The target is a bacterial thioredoxin, a member of a family of small proteins that carry out thiol-disulfide exchange. The site is a largely hydrophobic patch of loops and a strand, with basic helix residues along one edge.

Target sequence: MLFSVAIPGTGKTGTTEIVPDIPAKNTVTMVDLGAKTCIPCKLMAPILEELEKEYKGRAAVIFIDVWENRDMSKAFRVVTIPTQIFYNKQGQEVYRHIGFFDKDSIKEKLDALIAE

The starting design, a 94-residue minibinder: DLYKELRKLAKKAVKEGKVSKFLKKNKKKIRKSFIDLLKENGYDKELELDEMSVEPSPLKEDEDLTMIFVSFSLKYKKGGKQKDSMVLLYYFDN

Backbone model:
């Protein structure tokens, strides 16, 4: 498996799935919203895989499929994909980027937020 | 707000099985709504909308299909030359 963490649990009635906190307090988070079949979204996949490994324990790098998580994607107020949303350690949204976002640009954002 | 207007119309079109009619009738409004989104997100005016196409959501289980995807191809100019392009999916959900 080459991809980032799948986020289960859309809040559907009757499910007992564990839903992780997004964004979590006390950790920097980047959420990439996309779709598994979306070609421009697929360009993000290798970048997310690398960042997840490089930032393990320092920042959460999370992929959310908007088809699989319709209620969550409404909560993020996203209407175009791919989109990346950045949260500081307090769980506040501080930046979002629309479209492909290269690894070095993401690292600059993550490192700045981690250092705060 | 133009996106909210289009979202209501899209929802109705999905329920009535008239998605193609909705897209044809609202092509100019959909382009404007997308351009407005780009401006709100600080995108450089050097990005030019190249083409618009429509992609229904092909992989969703048919429990509650409420999304219409519109594919936009954008071009980026640098120094007067077309340099790069990117594709974005813009969608209407309920």
């Amino acid at each position: 498996m080459l991809f980032s963490v799948a986020i289960p649990g859309t809040g559907k009635t009757g499910t007992t799935e564990i839903v992780p906190d997004i964004p979590a307090k006390n950790t920097v988070t980047m959420v990439d919203l996309g779709a598994k079949t979306c070609i421009p979204c697929k360009l993000m996949a290798p970048i997310l895989e690398e960042l997840e490994k490089e930032y393990k324990g320092r920042a959460a790098v999370i992929f959310i499929d908007v088809w699989e998580n319709r209620d969550m994607s409404k909560a993020f107020r996203v209407v175009t994909i791919p989109t990346q949303i950045f949260y500081n350690k307090q769980g506040q949204e501080v930046y979002r980027h629309i479209g492909f976002f290269d690894k070095d640009s993401i690292k600059e954002k993550l490192d700045a937020l981690i250092a705060e | 707000d133009l996106y909210k207007e289009l979202r209501k119309l899209a929802k109705k079109a999905v329920k009535e099985g008239k998605v193609s009619k909705f897209l044809k009738k609202n092509k100019k409004k959909i382009r404007k709504s997308f351009i407005d989104l780009l401006k709100e997100n600080g995108y450089d005016k050097e990005l030019e909308l190249d083409e618009m196409s429509v992609e229904p959501s092909p992989l969703k289980e048919d429990e509650d299909l409420t999304m219409i995807f519109v594919s936009f191809s954008l071009k980026y100019k640098k120094g007067g030359k077309q340099k790069d392009s990117m594709v974005l999916l813009y969608y209407f959900d309920n």

Every effect described here rests on how a structure prediction rates the interface, so structures and outcomes are computed, not measured.

At the start, the binder's strand 4 runs along a target loop, with backbone hydrogen bonds from L89 to target I81 and from Y91 to target V79. Binder Y3, L37, N41 and Y43 together cover target V79, T80 and I98, while binder S57, M67 and F69 gather around target W67. Below, residues belong to the binder unless marked as the target's, and each step mutates the baseline, the best design so far.

Step 1 makes S33T in helix 2, and predicted affinity falls. Neither side chain keeps a steady hold on the target, so the contacts do not explain the loss. Threonine branches close to the backbone and generally suits helices poorly, which may matter here. The mutation is dropped.

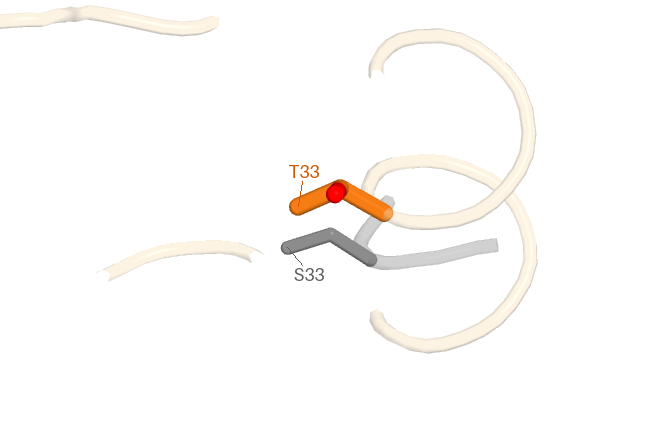
S33T, with the old side chain in gray and the new in orange; target residues, blue in close-ups, are too distant to appear here. Throughout, dashed lines are the polar contacts of just the one model drawn; the text goes by what most predictions agree on, which may be fewer bonds.

Step 2 combines Y43E, L89E and Y90S, and predicted affinity falls sharply. In the baseline, loop residue Y43 lies against target I98 and hydrogen-bonds to its backbone, L89 meets target C38 and I81, and Y90 meets target V79. The variant cannot be placed reliably. Bringing carboxylates to a hydrophobic surface is a likely cause, though no mutation is isolated, and none is kept.

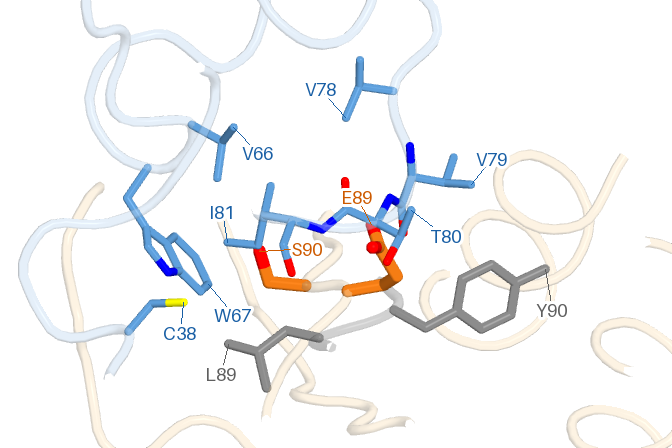
L89E and Y90S, laid onto the baseline's pose near target C38, V79, T80 and I81.

With K60R, F69L and L88I in step 3, predicted affinity holds about level. R60 in strand 2 reaches target W67, and I88 extends its position's contact from target I98 to target T80 and G99. However, the smaller L69 loses target I81, and M67 leaves target V66 and R70. Gains and losses may cancel, and the baseline stays.

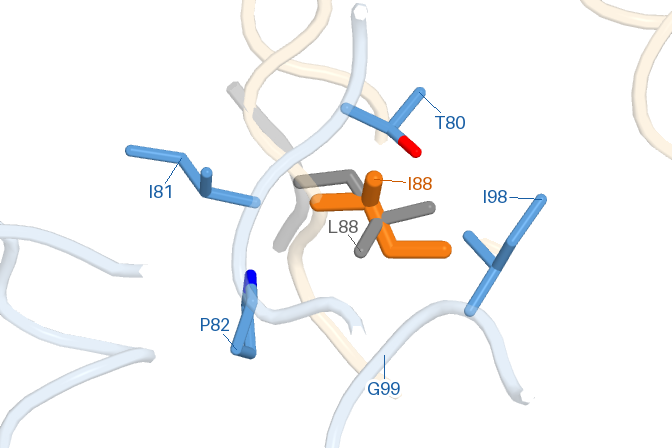
L88I beside target T80, I81, I98 and G99.

Step 4 tries S33Y, L37I and Y90F, leaving predicted affinity essentially unchanged. Y33 only grazes target V79, which F90 and Y3 no longer hold. In helix 2, I37 keeps target V79 and T80 but gives up target I98. New contacts from V87 to target C38 and from Y91 to target S73 may compensate. Nothing is carried forward.

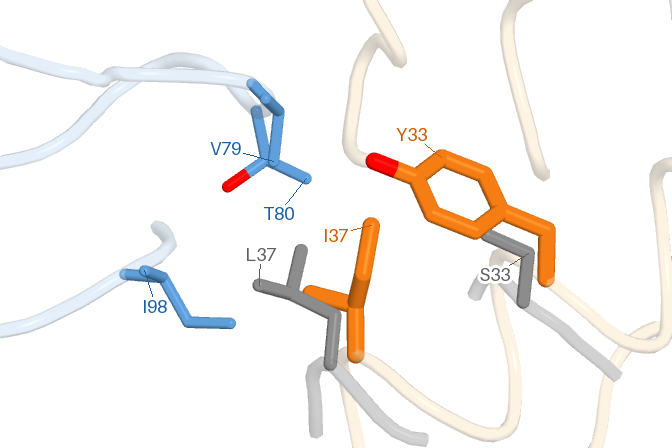
L37I and S33Y with target V79, T80 and I98.

Step 5 introduces L9A, T66I and Q82Y, and predicted affinity rises. The new side chains do little directly: A9 in helix 1 and I66 in strand 3 have no lasting target contact, and Y82 in strand 4 just brushes target F100. Elsewhere, D62 and D64 form salt bridges with target R70 and K74, and M86 settles on target T80, while M67 and F69 shed some packing.

Strand 4 also sits differently, with the L89 backbone now paired to target V79 instead of target I81. This rearrangement may account for the gain, but no single mutation can be credited. All three enter the baseline.

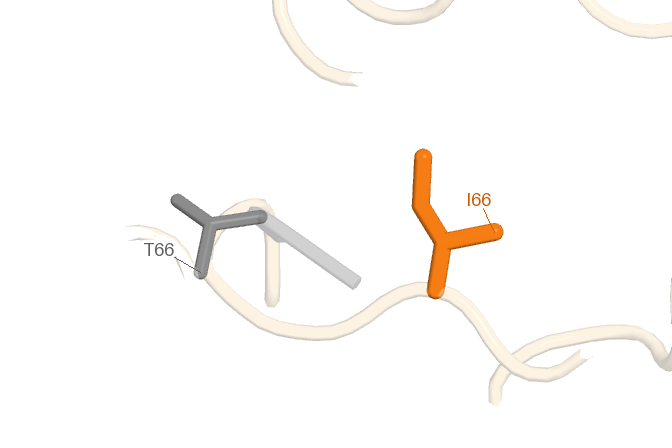
T66I, with the old binder laid onto the new pose and no target residue close enough to draw.

Step 6 tests L89R alone, and predicted affinity falls steeply. Besides pairing its backbone with the target loop, the leucine nestles against target V79, T80 and I81. With arginine, no dependable binding pose emerges. A long, charged side chain probably cannot be accommodated on this mostly nonpolar patch, so leucine stays.

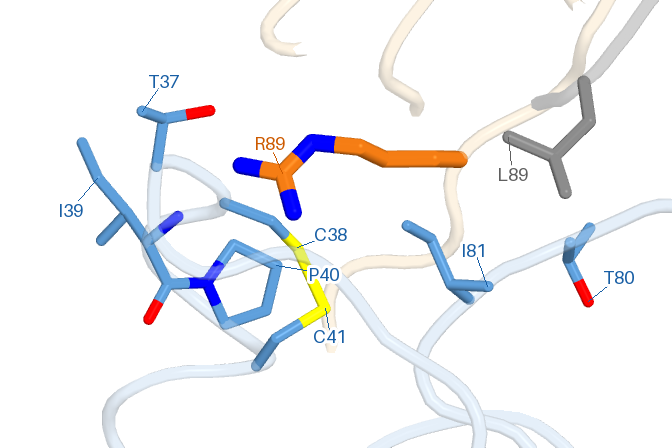
L89R, laid onto the baseline's pose, with target C38, P40, T80 and I81.

Step 7 places K24F in helix 2, and predicted affinity rises substantially. Neither lysine nor phenylalanine makes steady contact with the target, so the effect appears indirect. K60 now rests on target W67, V87 adds a backbone hydrogen bond to target T80, and L89 reaches target V66, although the salt bridge from D64 to target K74 goes. Phenylalanine may steady the binder's own fold, but the contacts cannot establish that. K24F joins the baseline.

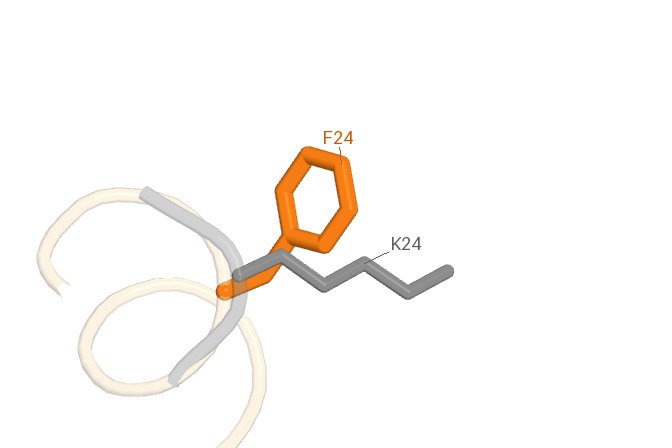
K24F, with no target residue near enough to show.

In step 8, S33T, E51G and L74A together make predicted affinity fall a long way. These positions, in helix 2, strand 1 and strand 3, have no stable target contact before or after. Glycine loosens a strand and alanine removes hydrophobic bulk, so a weakened fold is plausible. The set is discarded.

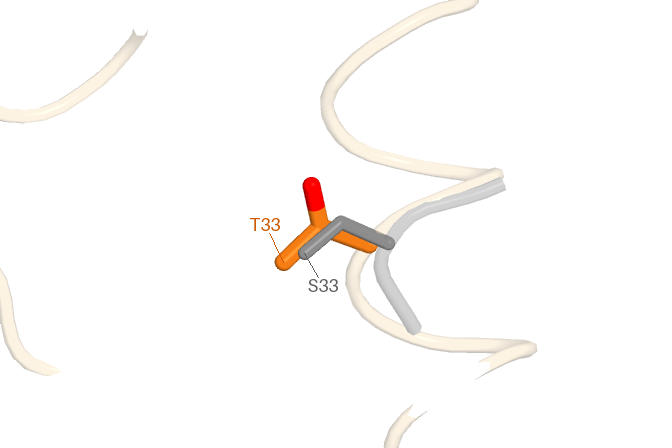
The S33T mutation of step 8, with no target residue in drawing range.

Step 9 applies S33T by itself to the current baseline, and predicted affinity falls heavily. Position 33 still stays off the target, yet D62 loses target W67, V87 loses its hydrogen bond to target T80, and L89 loses target V66. One added methyl group seems to disturb how the sheet meets the target. It could have been enough to cause the fall in step 8, though that does not clear its companions. Serine remains.

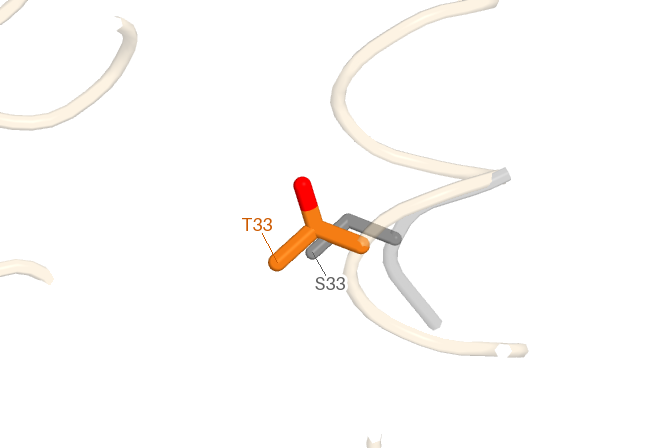
S33T on its own, too far from the target for any target residue to appear.

Step 10 brings F69Q, S71A and Y90F, and predicted affinity falls far below the baseline. In strand 3, F69 only skims target P40, whereas Q69 lies against target W67. Position 71 stays out of contact, and F90 lightly touches target V79. The binder shifts: Y91 gains target V78, but K60 and D62 leave target W67 and the salt bridge to target R70 breaks. Those losses probably outweigh the gains, and the baseline stands.

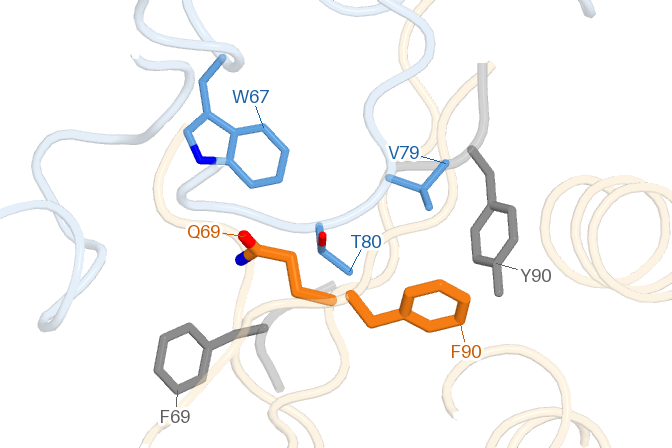
F69Q and Y90F with target W67, V79 and T80, the old binder laid onto the new pose.

Step 11 pairs F69Q and S71A with the loop mutation E63D, and again predicted affinity falls sharply. D63 and A71 have no steady target partner, while Q69 hydrogen-bonds to target W67. The binder moves, gaining contacts such as a hydrogen bond from Y43 to target H97, but K60, D62 and L65 all come off target W67. New hydrogen bonds seem a poor exchange for that packing, and the mutations are set aside.

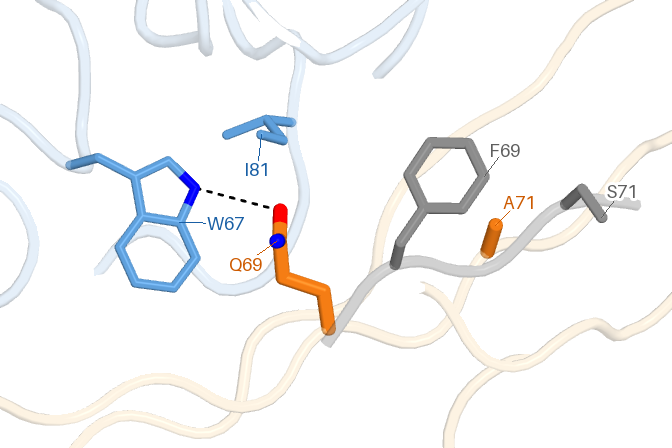
F69Q and S71A with target W67 and I81, the old binder laid onto the new pose.

For L59K, K60W and D93Y in step 12, the result is a large fall in predicted affinity. K59 still touches target T37, as leucine does, but W60 loses the lysine's contacts with target T37 and W67. In the loop after strand 4, Y93 lies against target K74 without the charge needed for the aspartate's salt bridge. F69 gains target P40 while L89 loses target V66. Any of these losses could contribute, and the baseline is retained.

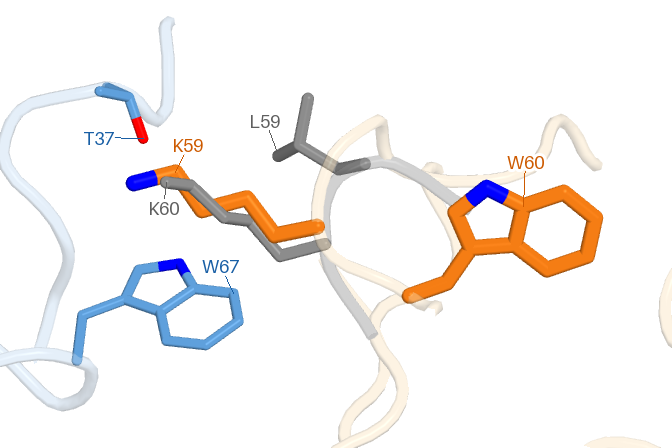
K60W and L59K beside target T37 and W67.

Step 13 makes N41L, V87E and Y91M, and predicted affinity falls steeply. In the baseline, N41 touches target I98, V87 sits on target C38 and I81 and pairs with the latter's backbone, and Y91 hydrogen-bonds to target S73 while leaning on target K74. The variant has no trustworthy placement. A charge at position 87 and the missing hydroxyl at 91 are both reasonable suspects, but this step cannot separate them. None is adopted.

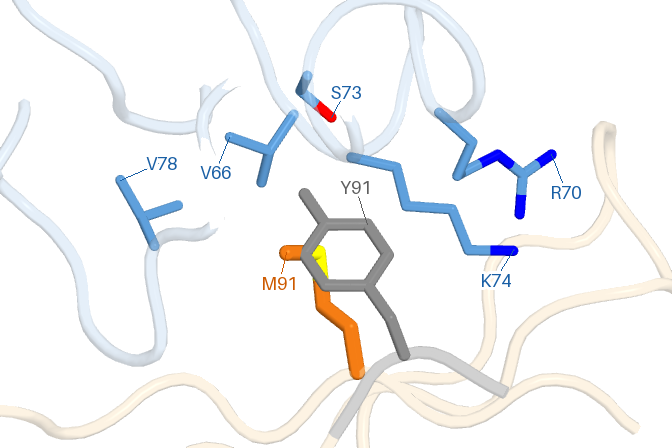
Y91M, laid onto the baseline's pose near target R70, S73, K74 and V78.

With K60E, L65M and F69Q in step 14, predicted affinity barely moves. E60 stays against target W67 and hydrogen-bonds to it and to target T37, suggesting that contact matters more here than the sign of the charge. In strand 3, M65 covers target W67 and R70 just as leucine does. Q69 has no steady contact and is tolerated in this company, which casts suspicion on S71A in steps 10 and 11 without proving it responsible. The baseline is unchanged.

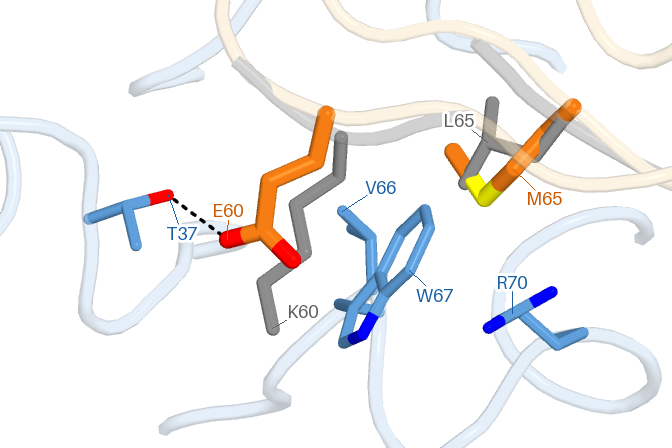
L65M and K60E with target T37, V66, W67 and R70.

Step 15 isolates E51G, and predicted affinity falls by a wide margin. Neither residue holds the target, yet the binder repositions. D84 gains target F100, but D62 leaves target W67, and both M86 and the V87 backbone lose target T80. Glycine's flexibility in strand 1 may unsettle the sheet that presents these residues, so glutamate is kept.

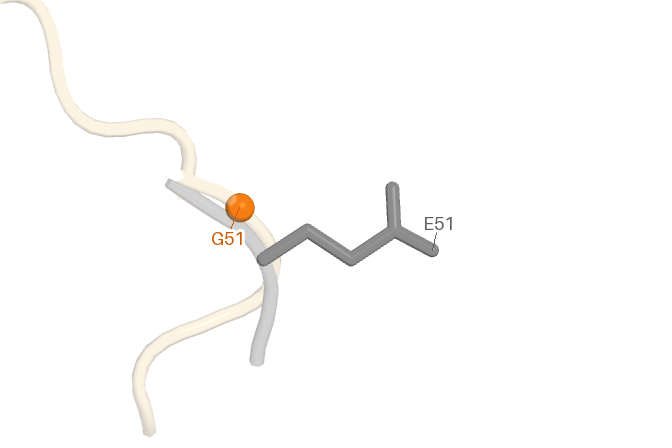
E51G, with the old binder laid onto the new pose and no target residue near enough to draw.

Step 16 makes R7K in helix 1, and predicted affinity stays about the same. Both residues are positive and comfortable in helices, and neither engages the target steadily, which fits the lack of effect. The mutation is not taken up.

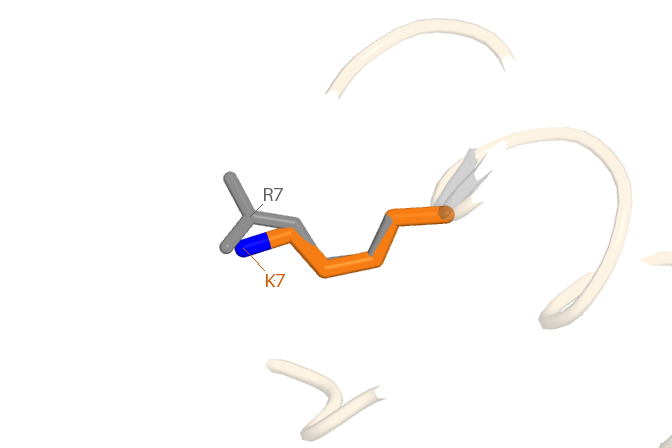
R7K, with no target residue close enough to appear.

The best design is the one from step 7, carrying L9A, K24F, T66I and Q82Y, with predicted affinity far above the start: DLYKELRKAAKKAVKEGKVSKFLFKNKKKIRKSFIDLLKENGYDKELELDEMSVEPSPLKEDEDLIMIFVSFSLKYKKGGKYKDSMVLLYYFDN

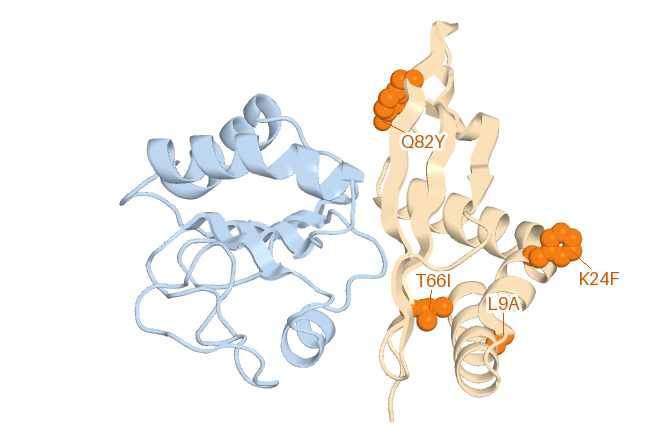
The whole final complex, with the target pale blue, the binder pale orange, and the side chains of L9A, K24F, T66I and Q82Y as orange spheres.

The predictions favor a binder that pairs a strand with the backbone of target V79 and I81 and covers the neighboring surface with hydrophobic side chains. V87 and L89 do this, flanked by M86, while Y3, L37, N41 and Y43 extend the cover over target V79, T80 and I98. Target W67 is best surrounded by side chains with some aliphatic length, here K60, L65 and M67, though glutamate at 60 and methionine at 65 are tolerated in combination. The basic edge suits acidic and hydrogen-bonding partners: D62 for target R70, D93 for target K74, and Y91 for target S73.

The predictions also favor care away from the interface, since none of the retained mutations makes firm target contact. They support phenylalanine at 24 and argue against threonine at 33 and glycine at 51. At the interface, they argue most clearly against charge at 89. On the weaker evidence of combined mutations, they also discourage acidic residues at 43 and 87, and changes that strip packing from target W67 or break the salt bridges made by D62 and D93.